Antibody edits against a Teladorsagia CUB domain protein

The target is a CUB domain-containing protein from the parasitic nematode Teladorsagia circumcincta. Its site combines the face of several strands, neighbouring loops and a short helix.

Target sequence: MPHGCGATVQASPNWATLSDTLLRQPYDGDYAECYYWIESPQGTAIEVRLVDYPWGYIATGCGRAGFELKVNRNHTLSGYRFCTPEAVGKVFRSFTNRVPLITYSSALYRIVSMELEYRYVPAA

Starting antibody Fv, heavy and light chains: VH: EVQLQQSGADLVKPGASVKLSCTASGFTFTEHNFHWVKQRPEQGLEWIGRILPGYNYKKYDPKFQGKATITTDTSSNTAYLQLSSLTSEDTAVYYCASTSPDYARSLAYWGQGTSVTVSS VL: DIQMTQSPASLSASVGETVTITCRASGNVPNFVAWYQQKQGKSPQLLVYSASLLADGVPSRFSGSGSGTQYSLKINSLQPEDFGSYYCQHSYRGLITFGGGTKLEIK

Computed backbone of the complex, before any changes:
Amino acid sequence: MPHGCGATVQASPNWATLSDTLLRQPYDGDYAECYYWIESPQGTAIEVRLVDYPWGYIATGCGRAGFELKVNRNHTLSGYRFCTPEAVGKVFRSFTNRVPLITYSSALYRIVSMELEYRYVPAA
Amino acid sequence: EVQLQQSGADLVKPGASVKLSCTASGFTFTEHNFHWVKQRPEQGLEWIGRILPGYNYKKYDPKFQGKATITTDTSSNTAYLQLSSLTSEDTAVYYCASTSPDYARSLAYWGQGTSVTVSS
Amino acid sequence: DIQMTQSPASLSASVGETVTITCRASGNVPNFVAWYQQKQGKSPQLLVYSASLLADGVPSRFSGSGSGTQYSLKINSLQPEDFGSYYCQHSYRGLITFGGGTKLEIK
Repeated sequence: MPHGCGATVQASPNWATLSDTLLRQPYDGDYAECYYWIESPQGTAIEVRLVDYPWGYIATGCGRAGFELKVNRNHTLSGYRFCTPEAVGKVFRSFTNRVPLITYSSALYRIVSMELEYRYVPAA
Repeated sequence: EVQLQQSGADLVKPGASVKLSCTASGFTFTEHNFHWVKQRPEQGLEWIGRILPGYNYKKYDPKFQGKATITTDTSSNTAYLQLSSLTSEDTAVYYCASTSPDYARSLAYWGQGTSVTVSS
Repeated sequence: DIQMTQSPASLSASVGETVTITCRASGNVPNFVAWYQQKQGKSPQLLVYSASLLADGVPSRFSGSGSGTQYSLKINSLQPEDFGSYYCQHSYRGLITFGGGTKLEIK
């Protein structure tokens, strides 16, 4: 996990909230990110949904700011990237019981903030 | 210094519509969510909804869907609340307020309020 | 869907007293809970955010606490300027809900 931010959280069968705010200061570096791990018991999968995106910045391909949810078995592959409120309400299900979430912002985007919910369900 | 300047009082007839304005200064308009809050005479606060300027992304309390429309004009740093099909229940003071990222999801800045009176 | 029940609805107290106002959520909520003061004829003003953090310029005699379903605002050593109405507020899933308010009056 990168220094200074991020967390590992444990899912339950009930929806729980994960909130993140990247607030950049004028003299911060070029790029900031925070890593989260959402974990659940063996034999389960993780569902994640975006419930609010109160601050963000729209850019083509979400290349400058947003968050990434890696639901694939191979976490070196690109996951789903989100940087607009159009993703609010969509539910994403993982293949595994461990999902990385990466929040990120380039120096040009002062504020990125999102609110997710997560839970586990039986594996497919 | 942050200021939210609201439009003046309105006296309107039942069935009409009204559009209230809230002009912001002292911060970057597109970095703040703008909220509208209703307060009927001698009663508490009711949240109507919010918008982040530039996104045109809105959320409303279900009680106000169909009654209220929130919009912005980024060229004039102004948020708007339109109320339709007015009844006596819409007689209230309407506040605009904004959230700052330094204060999480809290309403850090408030306008002076706009009184709307619906009478026949 | 989450309701905030604020108590008491009214409260009489003297300058120098300590008072506590409470809010109960109908279910567990994140600590995005705020408290506001509204003086007669004025706009509300933010006192506390994130359940326990004071907004800039708010005197230290105000304090917030709580988590889950129970939240409180405490005012130590009341001053004349503290009389007015107080509202709790929660933010959850992008929606805001206010408590019913507490009118704090001079005894």

Numbering runs sequentially along each chain, without an antibody numbering scheme. Each mutant is built from and compared with the best design so far, called the parent. All structures and binding effects here are computed estimates that experiments would have to confirm.

1. Problem: Do heavy Glu31Ala, Tyr55Arg and Pro101Ile with light Arg93Tyr make the antibody a weaker binder? Solution: Yes, it is predicted to be far weaker. In the parent, heavy Glu31 and light Arg93 form salt bridges with target Arg110 and Glu117 respectively. Heavy Tyr55 rests on target Ile58 and Pro85, and heavy Pro101 on target Trp55 and Ile111. The mutant cannot be placed reliably, so which replacement matters is unclear.

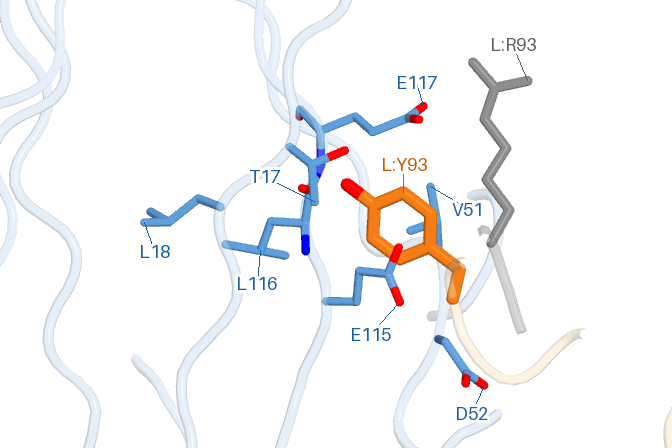
Light Arg93Tyr is laid onto the parent's pose near target Val51, Glu115 and Glu117, with the old side chain gray, the new orange and target residues blue. Only one of the repeated predictions is pictured each time, with dashes for its possible hydrogen bonds; the text counts only contacts that most of the models share.

2. Problem: Do heavy Pro53Ala and Ser106Gly with light Tyr92Ile and Arg93Gly tighten or loosen the complex? Solution: Neither; modelled binding is about the same, and the parent stays. Neither heavy position has a steady contact. The pose shifts and both light positions lose their bonds to target Glu117, although light Gly93 keeps a backbone hydrogen bond to target Glu115. Removing a positive charge near target Arg49 may offset the losses.

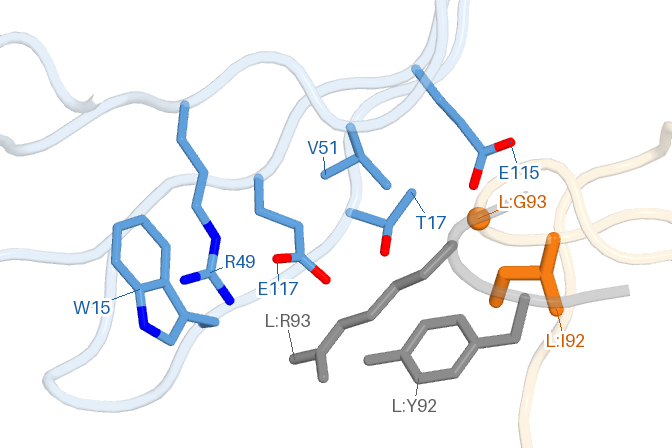
Light Arg93Gly and Tyr92Ile appear with target Arg49, Glu115 and Glu117.

3. Problem: Do heavy Ala104Gly and light Pro30Asn reduce affinity? Solution: No, predicted affinity increases, and this mutant becomes the parent. Light Asn30 trades proline's contact with target Thr17 for a hydrogen bond to target Ser19, while heavy position 104 still only grazes the target. The pose shifts: heavy His35 and Arg50 settle against target Trp55, heavy Asn33 bonds to target Tyr53, and heavy Glu31 loses its salt bridge. Better enclosure of the large tryptophan ring may explain the gain, which neither edit can claim alone.

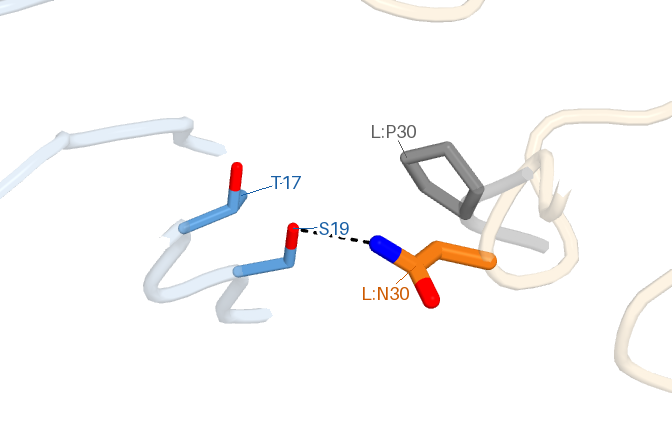
Light Pro30Asn appears with target Thr17 and Ser19, the old binder laid onto the new pose.

4. Problem: Should I prioritize heavy Thr99Ser and Arg105Ile with light Tyr92Glu and Ile96Arg? Solution: No, predicted binding falls. Heavy Thr99, heavy Arg105 and light Ile96 all lie against target Trp55, and none of their replacements does. The salt bridge from heavy Arg105 to target Glu115 also disappears, while light Glu92 puts a like charge near that glutamate. Both poorer packing and poorer charge matching probably contribute.

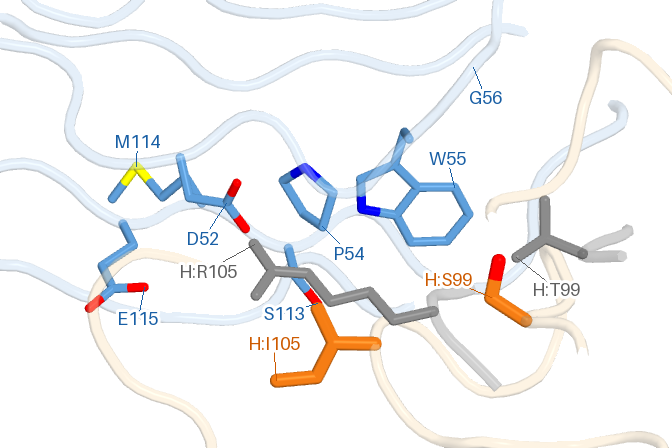
Heavy Arg105Ile and Thr99Ser are shown with target Pro54, Trp55 and Glu115.

5. Problem: May I ask whether heavy Glu31Ser and Asn33Arg with light Leu53Ala and Ile96Gln are bad news for binding? Solution: Yes, very bad news in the model. Heavy Arg33 replaces a hydrogen bond to target Tyr53 with packing there and a salt bridge to target Asp52. However, light Ala53 loses target Leu23, and light Gln96, heavy His35 and heavy Arg50 lose target Trp55. New charge pairs apparently cannot repay that lost packing.

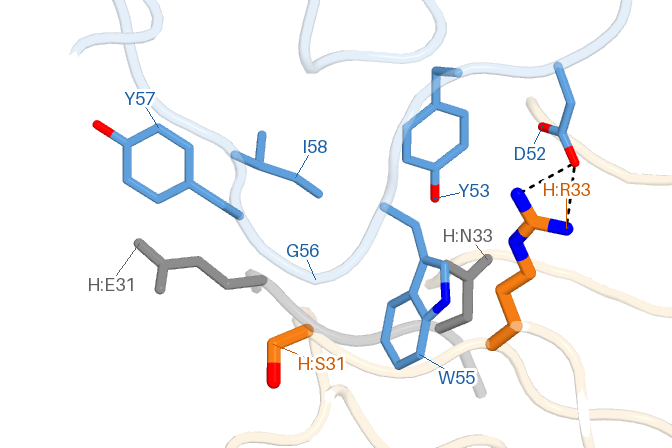
Heavy Asn33Arg and Glu31Ser are shown with target Asp52, Tyr53 and Trp55.

6. Problem: After heavy Leu52Pro and Tyr57Lys with light Leu53Tyr and Ile96Trp, how well does the antibody bind? Solution: Far less well, by prediction. Both heavy positions keep target Pro85 but lose target Tyr53. Light Trp96 meets target Pro54 instead of Trp55, which also parts from heavy His35 and Arg50. Added contacts, such as light Tyr53 with target Gln25, seem poor compensation for loosening the grip on two aromatic rings.

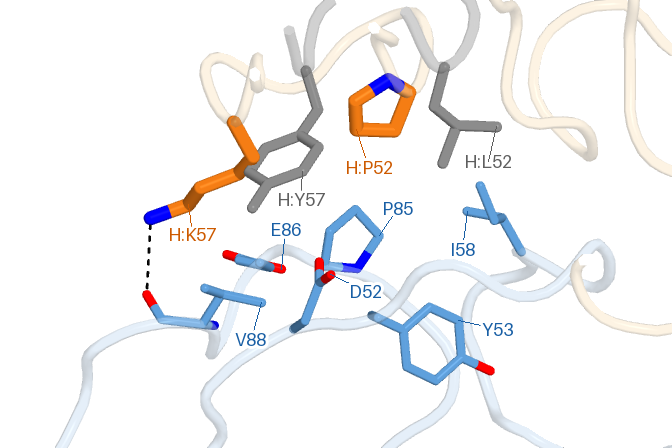
Heavy Tyr57Lys and Leu52Pro appear with target Tyr53, Pro85 and Val88.

7. Problem: Do heavy Thr99Ala and light Tyr49Lys make a weaker binder? Solution: Yes, a far weaker one in the calculation. In the parent, heavy Thr99 touches target Trp55, and light Tyr49, a framework residue, covers target Ile111. Shortening one and charging the other plausibly costs nonpolar contact, but the mutant has no dependable pose to confirm this.

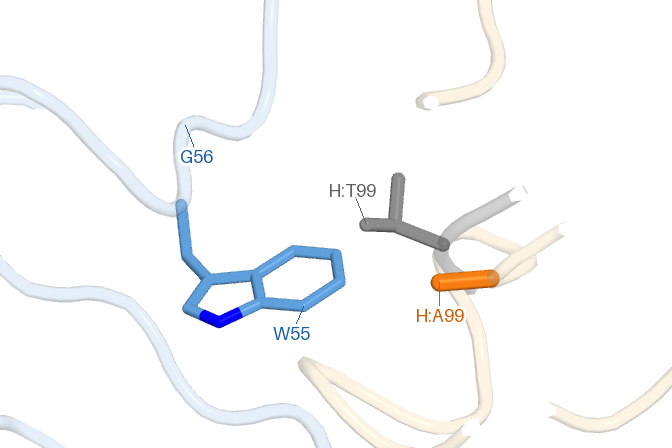
Heavy Thr99Ala is shown beside target Trp55 and Gly56.

8. Problem: Do heavy His32Tyr and Asn33Asp with light Val33Leu and Tyr92Val tighten or loosen the complex? Solution: They tighten the modelled complex, and all four pass into the new parent. Heavy Tyr32 reaches target Tyr57, where histidine makes no steady contact. Heavy Asp33 keeps the hydrogen bond to target Tyr53 and adds packing against it. Light Val92 largely withdraws from target Glu115, and light position 33 stays off the interface. Fuller contact with the two target tyrosines is a plausible cause, though no edit is isolated.

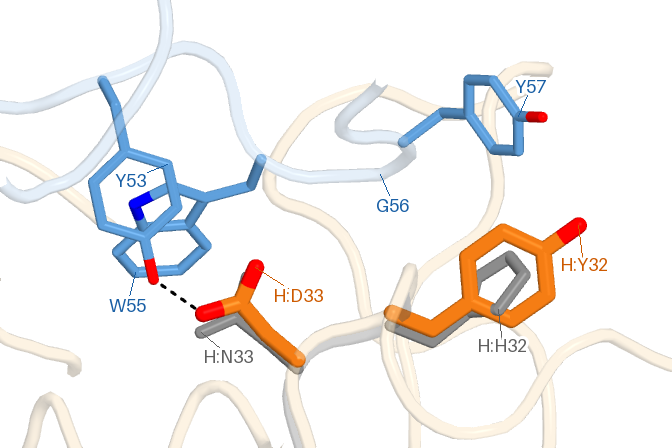
Heavy Asn33Asp and His32Tyr appear with target Tyr53, Trp55 and Tyr57.

9. Problem: Do heavy Tyr32His, Asp33Asn and Ser100Asp with light Val92Ser reduce affinity? Solution: Yes, computed affinity decreases. The two reversions give up their packing on target Tyr57 and Tyr53, and heavy Asp100 loses serine's faint touch on target Gly56. Light Ser92 gains a hydrogen bond to target Glu115, apparently too little to compensate.

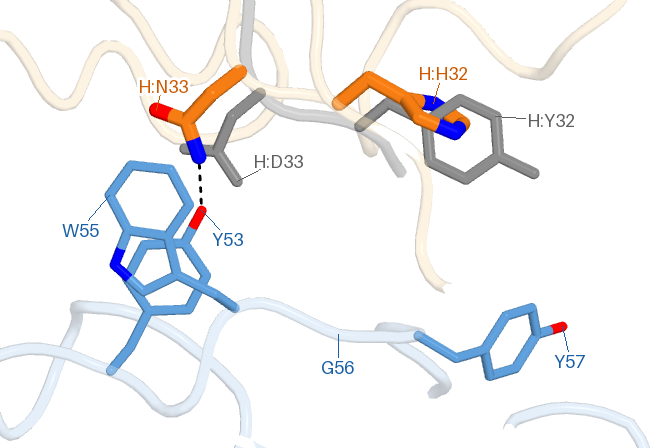
Heavy Asp33Asn and Tyr32His are shown with target Tyr53 and Tyr57.

10. Problem: Should I prioritize heavy Tyr32Asp, Tyr55Asn and Arg105Lys with light Phe32Asp? Solution: No, predicted binding falls sharply. Heavy Asp32 loses target Tyr57, heavy Asn55 loses target Ile58 and Thr84, and light Asp32 exchanges packing across the strands for a hydrogen bond to target Ser113. Heavy Lys105 pairs with target Asp52 instead of Glu115. Small polar groups seem unable to replace the broad surfaces of these rings.

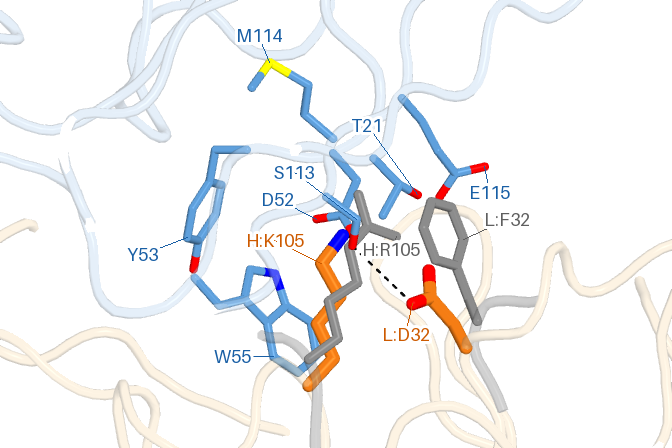
Heavy Arg105Lys and light Phe32Asp appear with target Asp52, Ser113 and Glu115.

11. Problem: Are heavy Tyr57Glu and Gly104Ile bad news for binding? Solution: Yes, the predicted loss is large. In the parent, heavy Tyr57 lies against target Tyr53 and Pro85, and heavy Gly104 skims target Trp55 and Ile111. Glutamate may suit those rings poorly, and isoleucine may crowd the loop, but no trustworthy pose is available to test either idea.

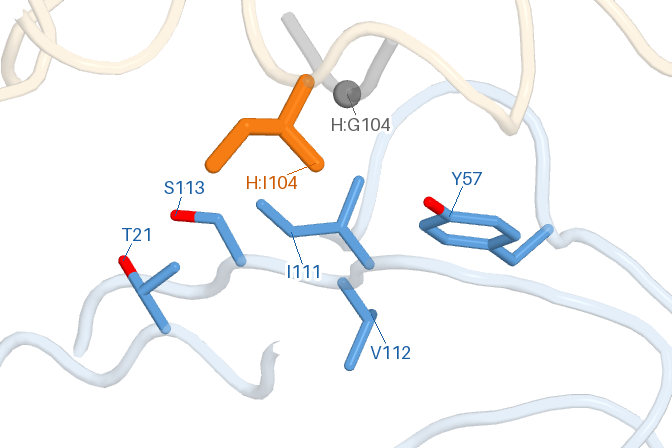
Heavy Gly104Ile is shown with target Tyr57, Ile111 and Ser113.

12. Problem: After heavy Glu31Gln and Pro101Leu with light Phe32Leu and Gly94Val, how well does the antibody bind? Solution: It is expected to bind much less well. Neutral heavy Gln31 loses the salt bridge that glutamate now makes with target Arg64. Heavy Leu101 loses target Tyr109 and a backbone hydrogen bond to target Arg110, perhaps because proline shapes that loop. Light Leu32 leaves target Ser19, Ser113 and Glu115 for Thr21, while light Val94 gains packing on target Asp52.

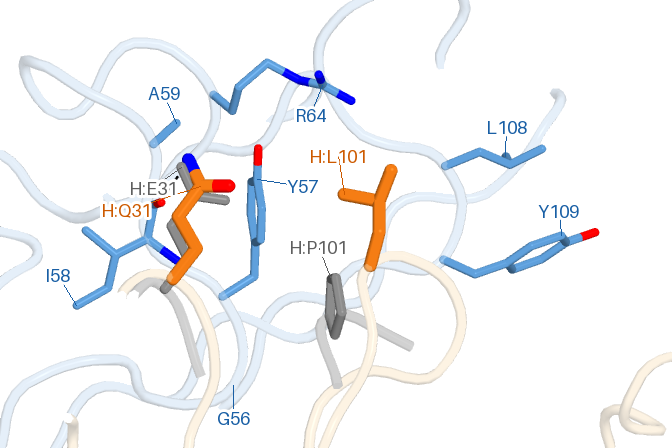
Heavy Glu31Gln and Pro101Leu appear with target Tyr57, Arg64 and Tyr109.

13. Problem: Do heavy Asp33Asn and light Val92Tyr make a weaker binder? Solution: Yes, a far weaker one by prediction. Heavy Asn33 still bonds to target Tyr53 but rests on target Trp55 instead, and light Tyr92 regains packing on target Glu115. Elsewhere, heavy Glu31 loses packing on target Tyr57, and light Tyr49 its bond to target Arg110. These modest changes do not fully explain the drop. Still, heavy Tyr32 and light Leu33 both remain, so at least one reverted position matters.

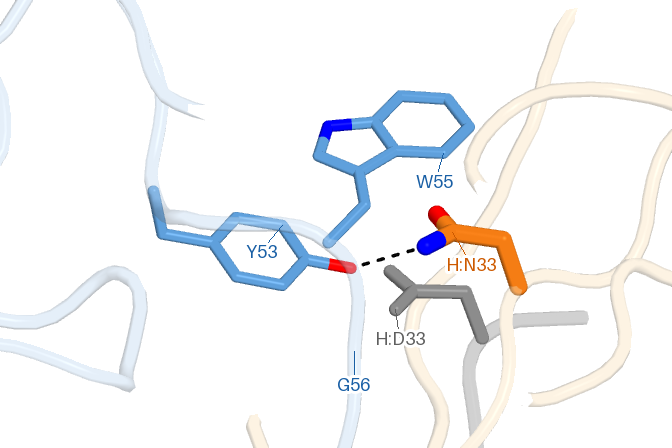
Heavy Asp33Asn is shown with target Tyr53, Trp55 and Gly56.

14. Problem: Do heavy Tyr32His and Leu52Asp with light Asn30Phe and Val92Ile tighten or loosen the complex? Solution: They loosen the modelled complex. Heavy His32 loses target Tyr57. Heavy Asp52 trades leucine's packing on target Tyr53 and Pro85 for a hydrogen bond to that tyrosine, which heavy Asp33 releases, so the two aspartates may compete. Light Phe30 adds contact with target Thr17, while light Ile92 changes little.

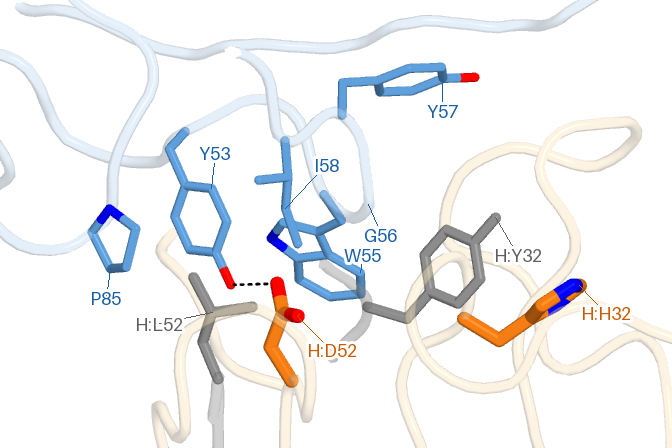
Heavy Leu52Asp and Tyr32His appear with target Tyr53, Tyr57 and Pro85.

15. Problem: Do heavy Tyr57Ile and Arg105Met with light Arg93Met and Ile96Leu reduce affinity? Solution: Yes, predicted affinity decreases greatly. Methionine cannot reproduce the salt bridges from heavy Arg105 to target Glu115 or from light Arg93 to target Glu117. The other edits reshape side chains that meet target Tyr53, Pro85 and Trp55. The mutant's placement is too uncertain to separate these possible causes.

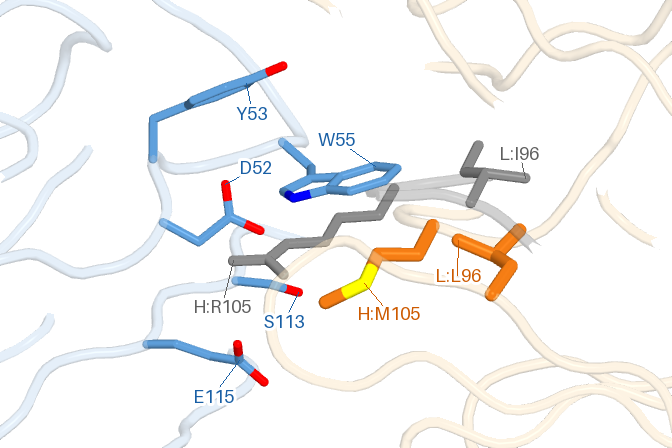
Heavy Arg105Met and light Ile96Leu are shown with target Trp55, Ser113 and Glu115.

16. Problem: Should I prioritize heavy Tyr55Arg and Tyr57Gly with light Tyr49Arg and Ser91Asn? Solution: No, computed binding falls steeply. In the parent, both heavy tyrosines cover target Pro85, light Tyr49 bonds to target Arg110, and light Ser91 touches target Trp55. Lost rings and repulsion between light Arg49 and target Arg110 could be responsible, but without a reliable pose this remains conjecture.

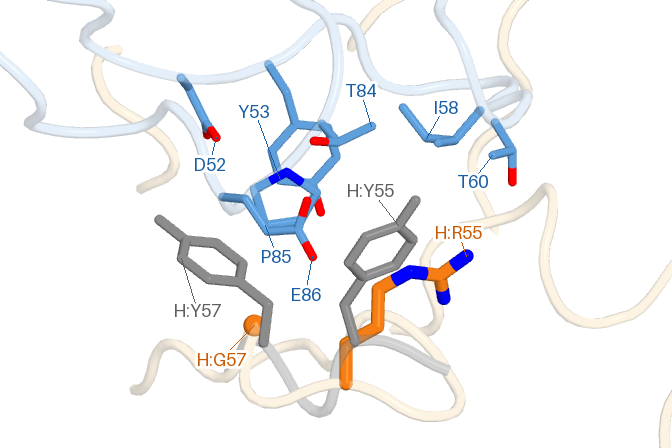
Heavy Tyr55Arg and Tyr57Gly are laid onto the parent's pose near target Tyr53, Ile58 and Pro85.

The best design is mutant 8, carrying heavy His32Tyr, Asn33Asp and Ala104Gly with light Pro30Asn, Val33Leu and Tyr92Val. It is predicted to bind far better than the starting antibody, and its interface is modelled with confidence.

Final sequence: VH: EVQLQQSGADLVKPGASVKLSCTASGFTFTEYDFHWVKQRPEQGLEWIGRILPGYNYKKYDPKFQGKATITTDTSSNTAYLQLSSLTSEDTAVYYCASTSPDYGRSLAYWGQGTSVTVSS VL: DIQMTQSPASLSASVGETVTITCRASGNVNNFLAWYQQKQGKSPQLLVYSASLLADGVPSRFSGSGSGTQYSLKINSLQPEDFGSYYCQHSVRGLITFGGGTKLEIK

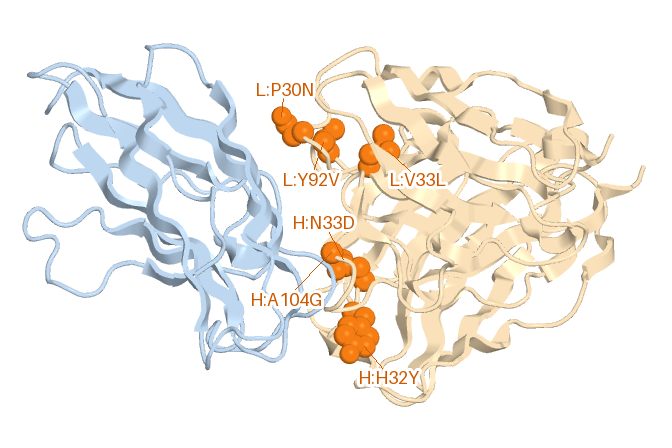
The final complex shows the target in pale blue and the binder in pale orange, with side chains that differ from the start as orange spheres.

The predictions favor a binder that surrounds the target's aromatic loop. Target Trp55 sits among heavy His35, Arg50, Thr99 and Arg105 and light Ser91 and Ile96, with a small glycine nearby at heavy position 104. Target Tyr53 takes a hydrogen bond from heavy Asp33 and packing from heavy Leu52 and Tyr57, while target Tyr57 meets the rings of heavy Tyr32 and Pro101. Farther out, the models favor aromatic side chains at heavy position 55 against the helix and at light positions 32 and 49 against the strands.

Complementary charges complete the favored interface: heavy Glu31 with target Arg64, heavy Arg50 with target Asp52, heavy Arg105 with target Glu115, and light Asp56 with target Arg110. The salt bridge from light Arg93 looks more dispensable, at least in the starting design.

The predictions argue against uncovering target Trp55, replacing contacting rings with small or charged groups, trading broad packing for an extra polar bond, and reverting heavy Asp33 and light Val92 together. Because every mutant combines edits, these preferences are firmer for groups of residues than for any single position.